The target is an archaeal arginine decarboxylase.

Target sequence: MYYFGDHHFLPKKFFATSGKGEDPISTLNAFDLALRNAGIEQLNLVPVSSILPKDAEEVEYVRIAPGTIVFVVMARQDGYGDEEISAGIAWGYANGKDEEYGFVVEDHGYKSYEDCKETLKRKIERMAEIRNMELAYVKYRIETLKVRRNMFGSVVSAVVFLPPE

Starting minibinder sequence: MDLYQDLKETSDLDVEKIVVSVEYDEEENTLTVQVYNGVKAKDQYKAFQGATLALFDKYGINEFNFVLINSDGKVLVADNIERIR

Backbone model:
């Protein structure tokens, strides 16, 4: 199948990452620590929707140069003392009659790992169902935290598309 | 269960040059694939995919944790995987 445009904006590689942070001062500081533990605190993150290119390959984490503008699908959940928080992503490739590509979905909330995973599964399965596409398997990256008393907390999970080499 | 041998028999990879070990830990429900340092990302992905398919198709294990490590034991990728179809 031929498509209009075969441009620099079609990602070839991505990695999945996650992190959590707690801070006594503010939610902002907890979130910054979560990004640091995920290795993406140095980036200008631009959210994109939920489509995974057919040929995008999952790779290991790489440290991207500070200030780089990077496209992500990211889940974030902040919380405060004694709250259980989760942020997760799920992704997978699908096959349809005329097209093949994948999905990346996010979920977050005041919920357990298992509840987040179940919601992610329902979301990604529904995306495939609506398109009459087959999804053979799904991968998950989910970060969960029971925030310590008197602390701000934050959890993040992301699919990070690599810039062109 | 001999996932290393399964991978050698089913993939087009030169497994002896790429893969150090492939192990599934039933108690932790974890598949660990260890690769040599300097293996290209494409070959790391093929090794991981081949081992995953062996668990799905030969051993009927449809949900598990996956860990890719290098020769030094550094974790490169860690995901949870679930078969849908």
């Amino acid at each position: 199948m031929y498509y209009f445009g075969d441009h620099h904006f079609l990602p070839k590689k991505f990695f999945a990452t996650s992190g959590k942070g707690e801070d006594p001062i503010s939610t902002l500081n907890a979130f910054d620590l979560a990004l640091r533990n995920a290795g993406i605190e140095q980036l200008n993150l631009v959210p994109v929707s939920s489509i995974l290119p057919k040929d995008a390959e999952e790779v290991e984490y790489v440290r991207i140069a500070p200030g780089t503008i990077v496209f992500v699908v990211m889940a974030r959940q902040d919380g405060y003392g004694d709250e259980e928080i989760s942020a997760g992503i799920a992704w997978g490739y699908a096959n349809g009659k005329d097209e093949e590509y994948g999905f990346v979905v996010e979920d977050h909330g005041y919920k357990s790992y298992e509840d987040c995973k179940e919601t992610l599964k329902r979301k990604i399965e529904r995306m495939a169902e609506i398109r009459n596409m087959e999804l053979a398997y799904v991968k998950y990256r989910i970060e969960t935290l029971k925030v310590r008393r008197n602390m701000f907390g934050s959890v993040v999970s992301a699919v990070v598309f690599l810039p062109p080499e | 269960m001999d996932l290393y041998q399964d991978l050698k028999e089913t993939s087009d990879l030169d497994v002896e040059k790429i893969v150090v070990s492939v192990e599934y830990d039933e108690e932790e429900n974890t598949l660990t694939v260890q690769v040599y340092n300097g293996v290209k990302a494409k070959d790391q992905y093929k090794a991981f995919q081949g081992a995953t398919l062996a668990l799905f198709d030969k051993y009927g294990i449809n949900e598990f944790n996956f860990v890719l490590i290098n020769s030094d034991g550094k974790v490169l990728v860690a995901d949870n995987i679930e078969r849908i179809r």

Nothing here is measured: every structure and outcome is a computed prediction.

## Design 1

The binder mutations I18L+Y36R+D79F+N80H give a design inferior to the start by the score. Originally, binder N80 pairs its backbone with target Y140 and hydrogen-bonds to target K117, while binder D79 rests against target W91 and K139. The mutant docks differently, with F79 against target F9 and F71, and H80 without a lasting partner. Binder positions 18 and 36 make no stable contact in either pose. The start remains the working design.

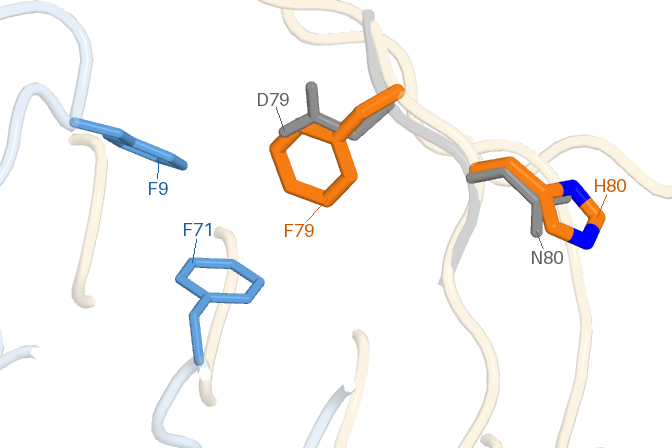
D79F+N80H with target F9 and F71, the old binder overlaid on the mutant's pose (old side chains gray, new ones orange, target residues blue). Each close-up shows one of several predicted models, with close polar atoms joined by dashes; only those that persist from model to model count as bonds in the text.

## Design 2

With A41S+Q44D+F56L+E82S, computed binding goes down sharply, and the binder cannot be placed reliably. Binder E82, on strand 4, normally forms a salt bridge with target K121, a hydrogen bond with target Y140 and a backbone pairing with target V138. Serine lacks both the reach and the charge for that bridge, a plausible cause, though the helix 2 mutations may contribute.

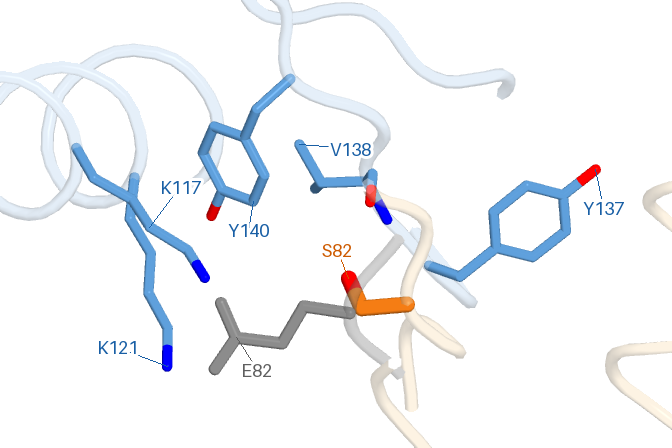
E82S overlaid on the earlier pose, with target K117, K121, Y137, V138 and Y140.

## Design 3

E63L+L76K+N80H+E82I is computed to be unfavorable. No dependable pose emerges. Hydrophobic residues replace binder E63, on strand 3, and E82, removing the salt-bridge partners of target K117 and K121. A lysine at binder position 76 might suit the neighboring target E60, but it does not rescue this combination.

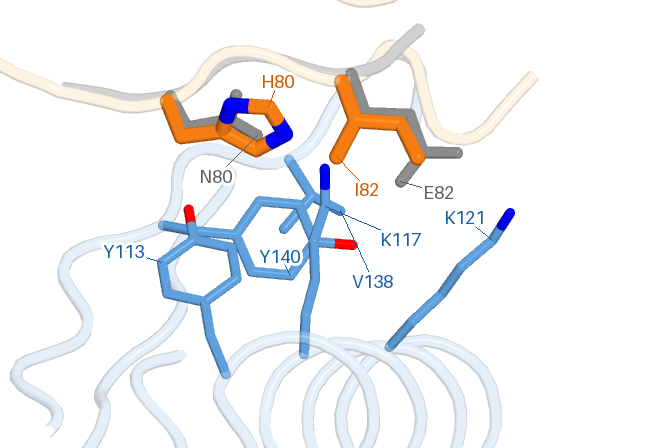
N80H+E82I overlaid on the earlier pose, with target Y113, K117, K121, V138 and Y140.

## Design 4

Computed binding goes down with E63F+E82R. Only the two bridging glutamates change, and arginine would put a positive charge beside target K121. The binder shifts, leaving R82 grazing target L45, V46 and P47, and F63 without a stable contact. The acidic pair therefore seems to help position the binder.

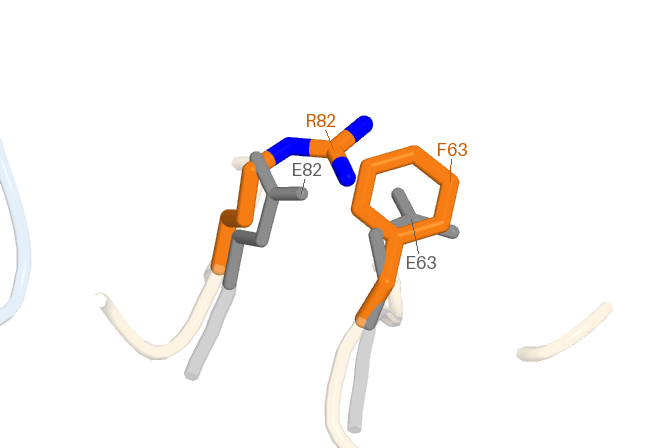
E63F+E82R, with the old binder overlaid on the mutant's pose.

## Design 5

E82M+I84W is inferior by the score. In the working design, binder I84 lies along target residues L135 to V138 and makes a backbone hydrogen bond to A136. The mutant settles elsewhere, with W84 against target F31, L45, P47 and M74 and backbone-bonded to L45. These new contacts apparently fail to repay the loss of the original site.

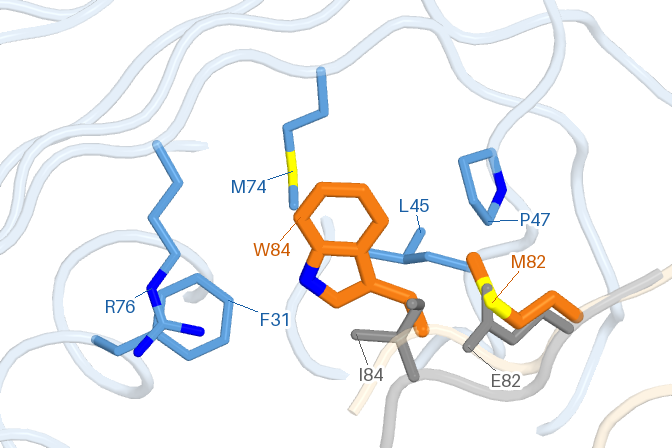
E82M+I84W in the mutant's pose, with target F31, L45, P47, M74 and R76.

## Design 6

F48W+E82M is computed to be strongly unfavorable. The complex has no reliable arrangement. Binder F48, on helix 2, leans on target K139, where tryptophan may be too bulky. Methionine roughly preserves the length of binder E82 but cannot form its salt bridge. Either change could be responsible.

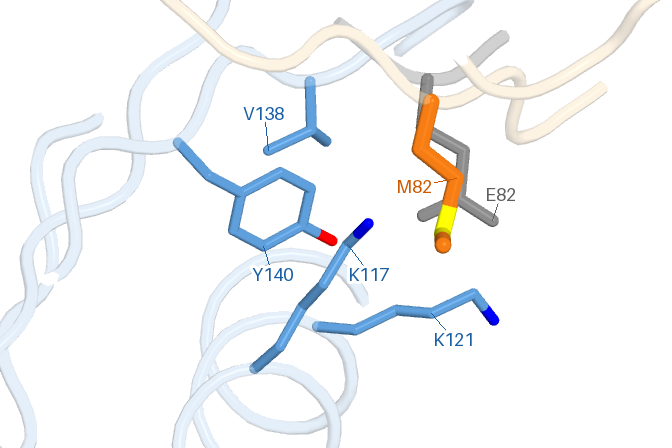
E82M with target K117, K121, V138 and Y140.

## Design 7

For F48Y+R83H, computed binding goes down steeply. Tyrosine adds only a hydroxyl to the ring beside target K139, and binder R83 merely brushes target A136 and Y137. Yet the pose becomes uncertain. The contacts do not explain so large a loss.

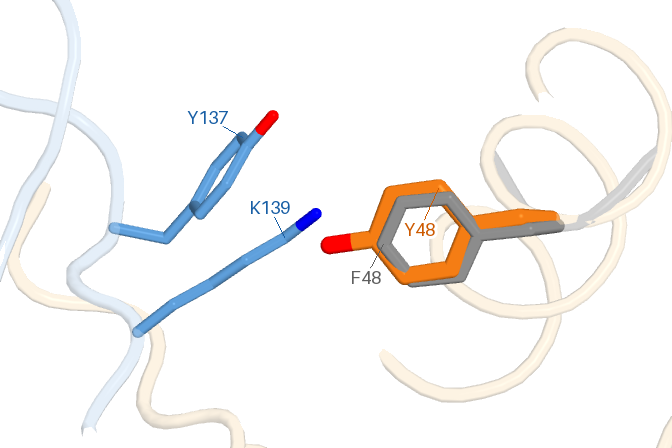
F48Y overlaid on the earlier pose, with target Y137 and K139.

## Design 8

By the score, A41M+Q44N+Q49I+V77Y is far inferior. Binder A41 lightly touches target V59, and binder V77 sits against target E60. Enlarging both may crowd this target loop, but without a trustworthy pose that remains an inference, and the other mutations cannot be excluded.

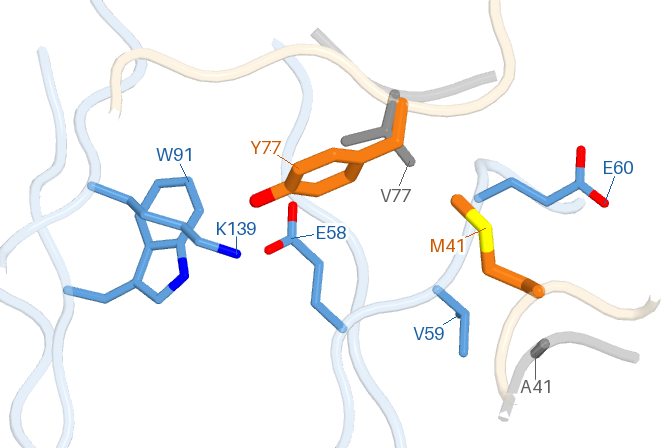
A41M+V77Y overlaid on the earlier pose, with target E58, V59, E60, W91 and K139.

## Design 9

With Y45F+D79N, computed binding goes up sharply. Binder Y45, on helix 2, only skims target Y93 and Y137, whereas F45, lacking the hydroxyl, packs against target E58 and V59. On strand 4, binder D79 holds a negative charge close to target E58. Asparagine is similar in size but neutral, and it keeps the contact with target W91 while gaining a hydrogen bond to target R141.

Better packing and relief of repulsion are both plausible reasons, and their shares cannot be separated. This becomes the working design.

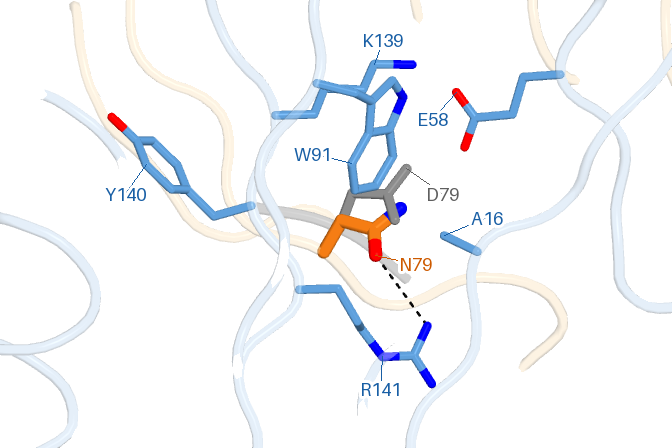
D79N with target A16, E58, W91, K139, Y140 and R141.

## Design 10

Adding N79W+R83M to the new working design is computed to be highly unfavorable. No pose is well defined. Tryptophan replaces the small amide that bonds to target R141 and may not fit beside target W91. Phenylalanine here also accompanied a loss in design 1, which suggests limited room, although neither aromatic was tried alone.

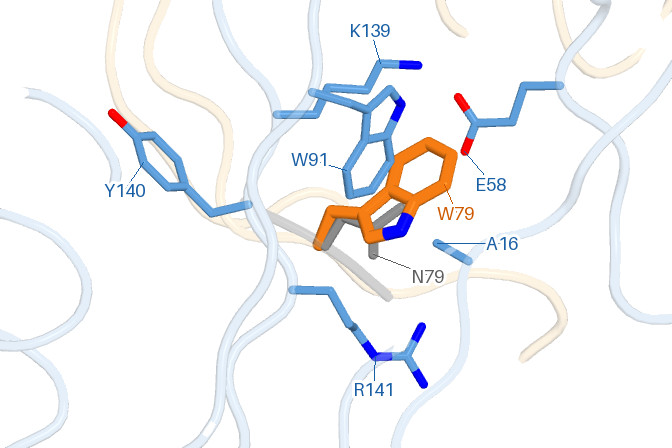
N79W overlaid on the earlier pose, with target A16, E58, W91, K139, Y140 and R141.

## Design 11

N65A+L76F is far inferior to the working design by the score. The binder's placement is again unresolved. Its L76 normally rests on target E60, where a rigid ring may fit poorly. Binder N65, on strand 3, has no persistent target contact, so any effect of changing it is probably indirect.

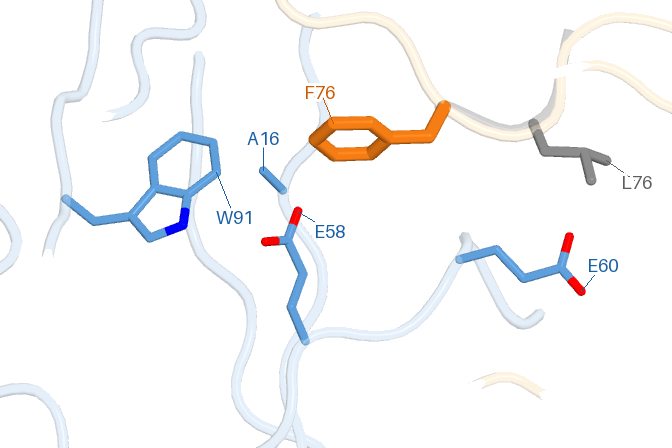
L76F overlaid on the earlier pose, with target A16, E58, E60 and W91.

## Design 12

A41I+E63A sends computed binding down by a wide margin. In the working design, binder A41 fits against target V59 and binder E63 bridges to target K117. The mutant docks differently, with I41 against target H8 and F9 and A63 lacking a regular partner. Added bulk, lost charge or both could drive the move.

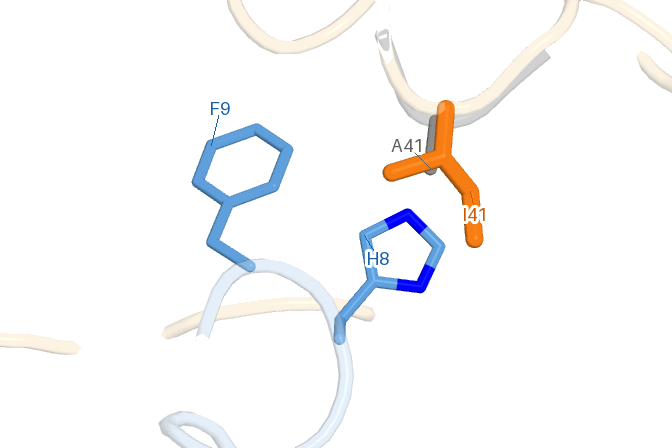
A41I in the mutant's pose, with target H8 and F9.

## Design 13

The combination A41L+Q44R+L76E+R85M is computed to be very unfavorable. Binder L41 contacts target V59 and E60, and binder R44 gains a salt bridge to E60. However, binder E76 brings a negative charge near that same glutamate. At the binder's tail, M85 keeps the backbone bond to target A136 but loses arginine's salt bridge to target E134.

Unmutated binder residues also let go: F56 of target Y137, V77 of target E60, and A78 of target R141. The losses appear to outweigh the new bridge.

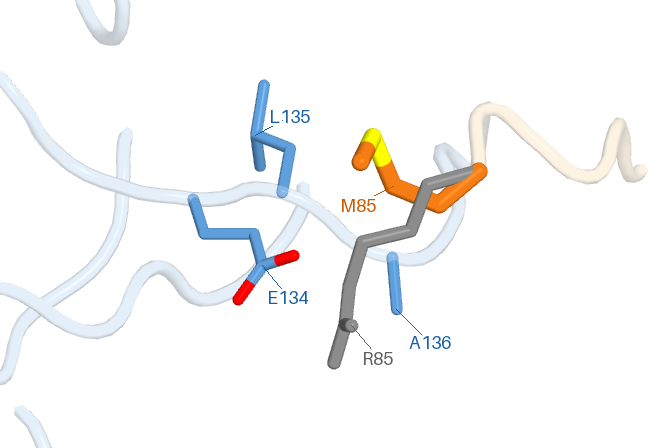
R85M with target E134, L135 and A136.

## Design 14

Computed binding goes far down with N80L+E82K. Leucine cannot reproduce the side-chain hydrogen bonding of binder N80 near target K117, and lysine reverses the charge facing target K121. The binder relocates, with both new residues only grazing the target around V46. This again suggests that the target lysines need polar or acidic partners.

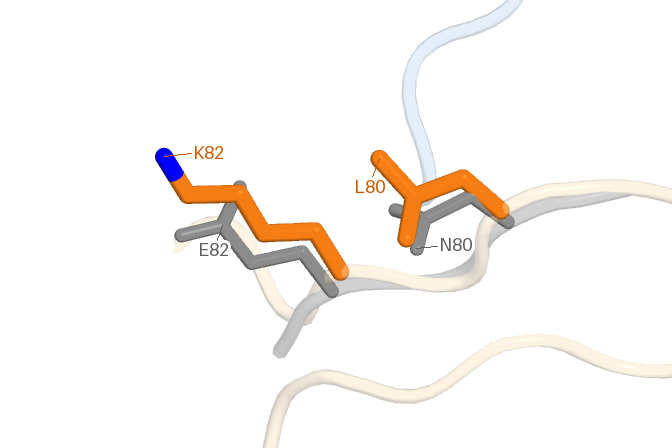
N80L+E82K, with the old binder overlaid on the mutant's pose.

## Design 15

A41S+F48Q+F56M+A78E is superior by the score. Binder S41 keeps alanine's contact with target V59 and adds a hydrogen bond to the backbone of target E60. Binder Q48 exchanges aromatic packing for a hydrogen bond to target K139. Binder M56 retains only a light touch on target Y137, and E78 preserves the backbone hydrogen bond to target R141.

Elsewhere, binder Q44 now bonds to target E60, and binder I84 reaches target K121 and E125. Binder N79 loses its packing with target W91, as does binder I81 with target Y137 and K139. The new hydrogen bonds may explain the gain, but no mutation is isolated, and A41S also appeared in the unfavorable design 2. All four mutations are kept.

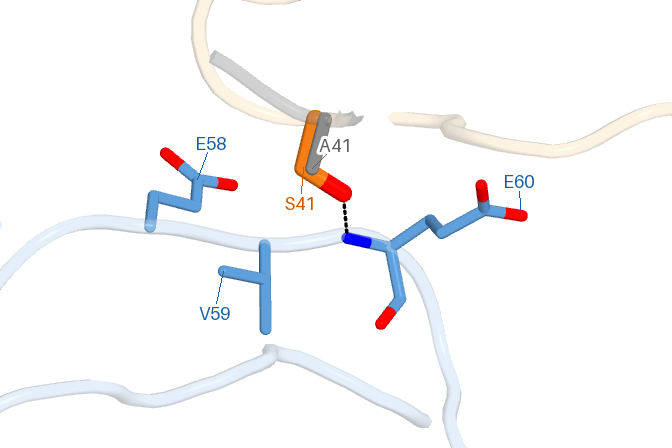
A41S with target E58, V59 and E60.

## The final design

Design 15 is the best overall and is far superior to the start by the score. It carries A41S+Y45F+F48Q+F56M+A78E+D79N, and its interface is predicted with confidence.

Final sequence: MDLYQDLKETSDLDVEKIVVSVEYDEEENTLTVQVYNGVKSKDQFKAQQGATLALMDKYGINEFNFVLINSDGKVLVENNIERIR

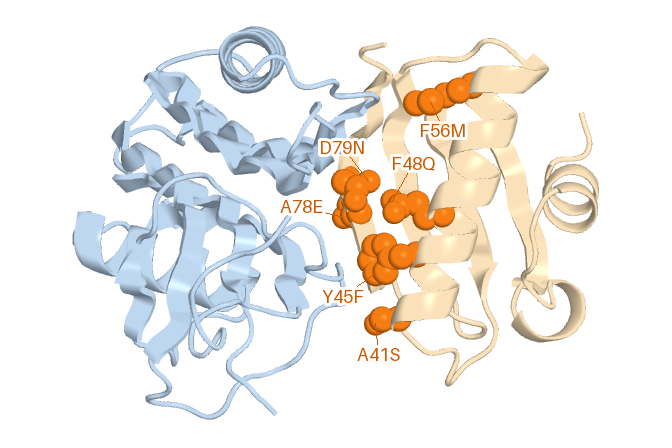
The final complex, with the target pale blue, the binder pale orange and side chains that differ from the start as orange spheres.

## What the predictions favor

The predictions favor a binder whose strand 4 and tail run along target A136 to R141, held by backbone hydrogen bonds from binder positions 78, 80, 82, 84 and 85. Glutamates at binder positions 63 and 82 and asparagine at 80 complement target K117 and K121, while binder I84 supplies hydrophobic packing. Every design that changes one of those four residues loses the original pose, though always alongside another mutation.

Near target E58 to E60, the favored binder has a small residue at 41, phenylalanine at 45, leucine at 76 and a compact, neutral residue at 79. Glutamines at binder positions 44 and 48 offer hydrogen bonds to target E60 and K139.

The computed results argue against removing or reversing the negative charges that face the target lysines, placing acids at binder positions 76 or 79, and adding bulk at binder positions 41, 48, 76, 77 or 79. Because the mutations come in groups, each of these preferences is an inference.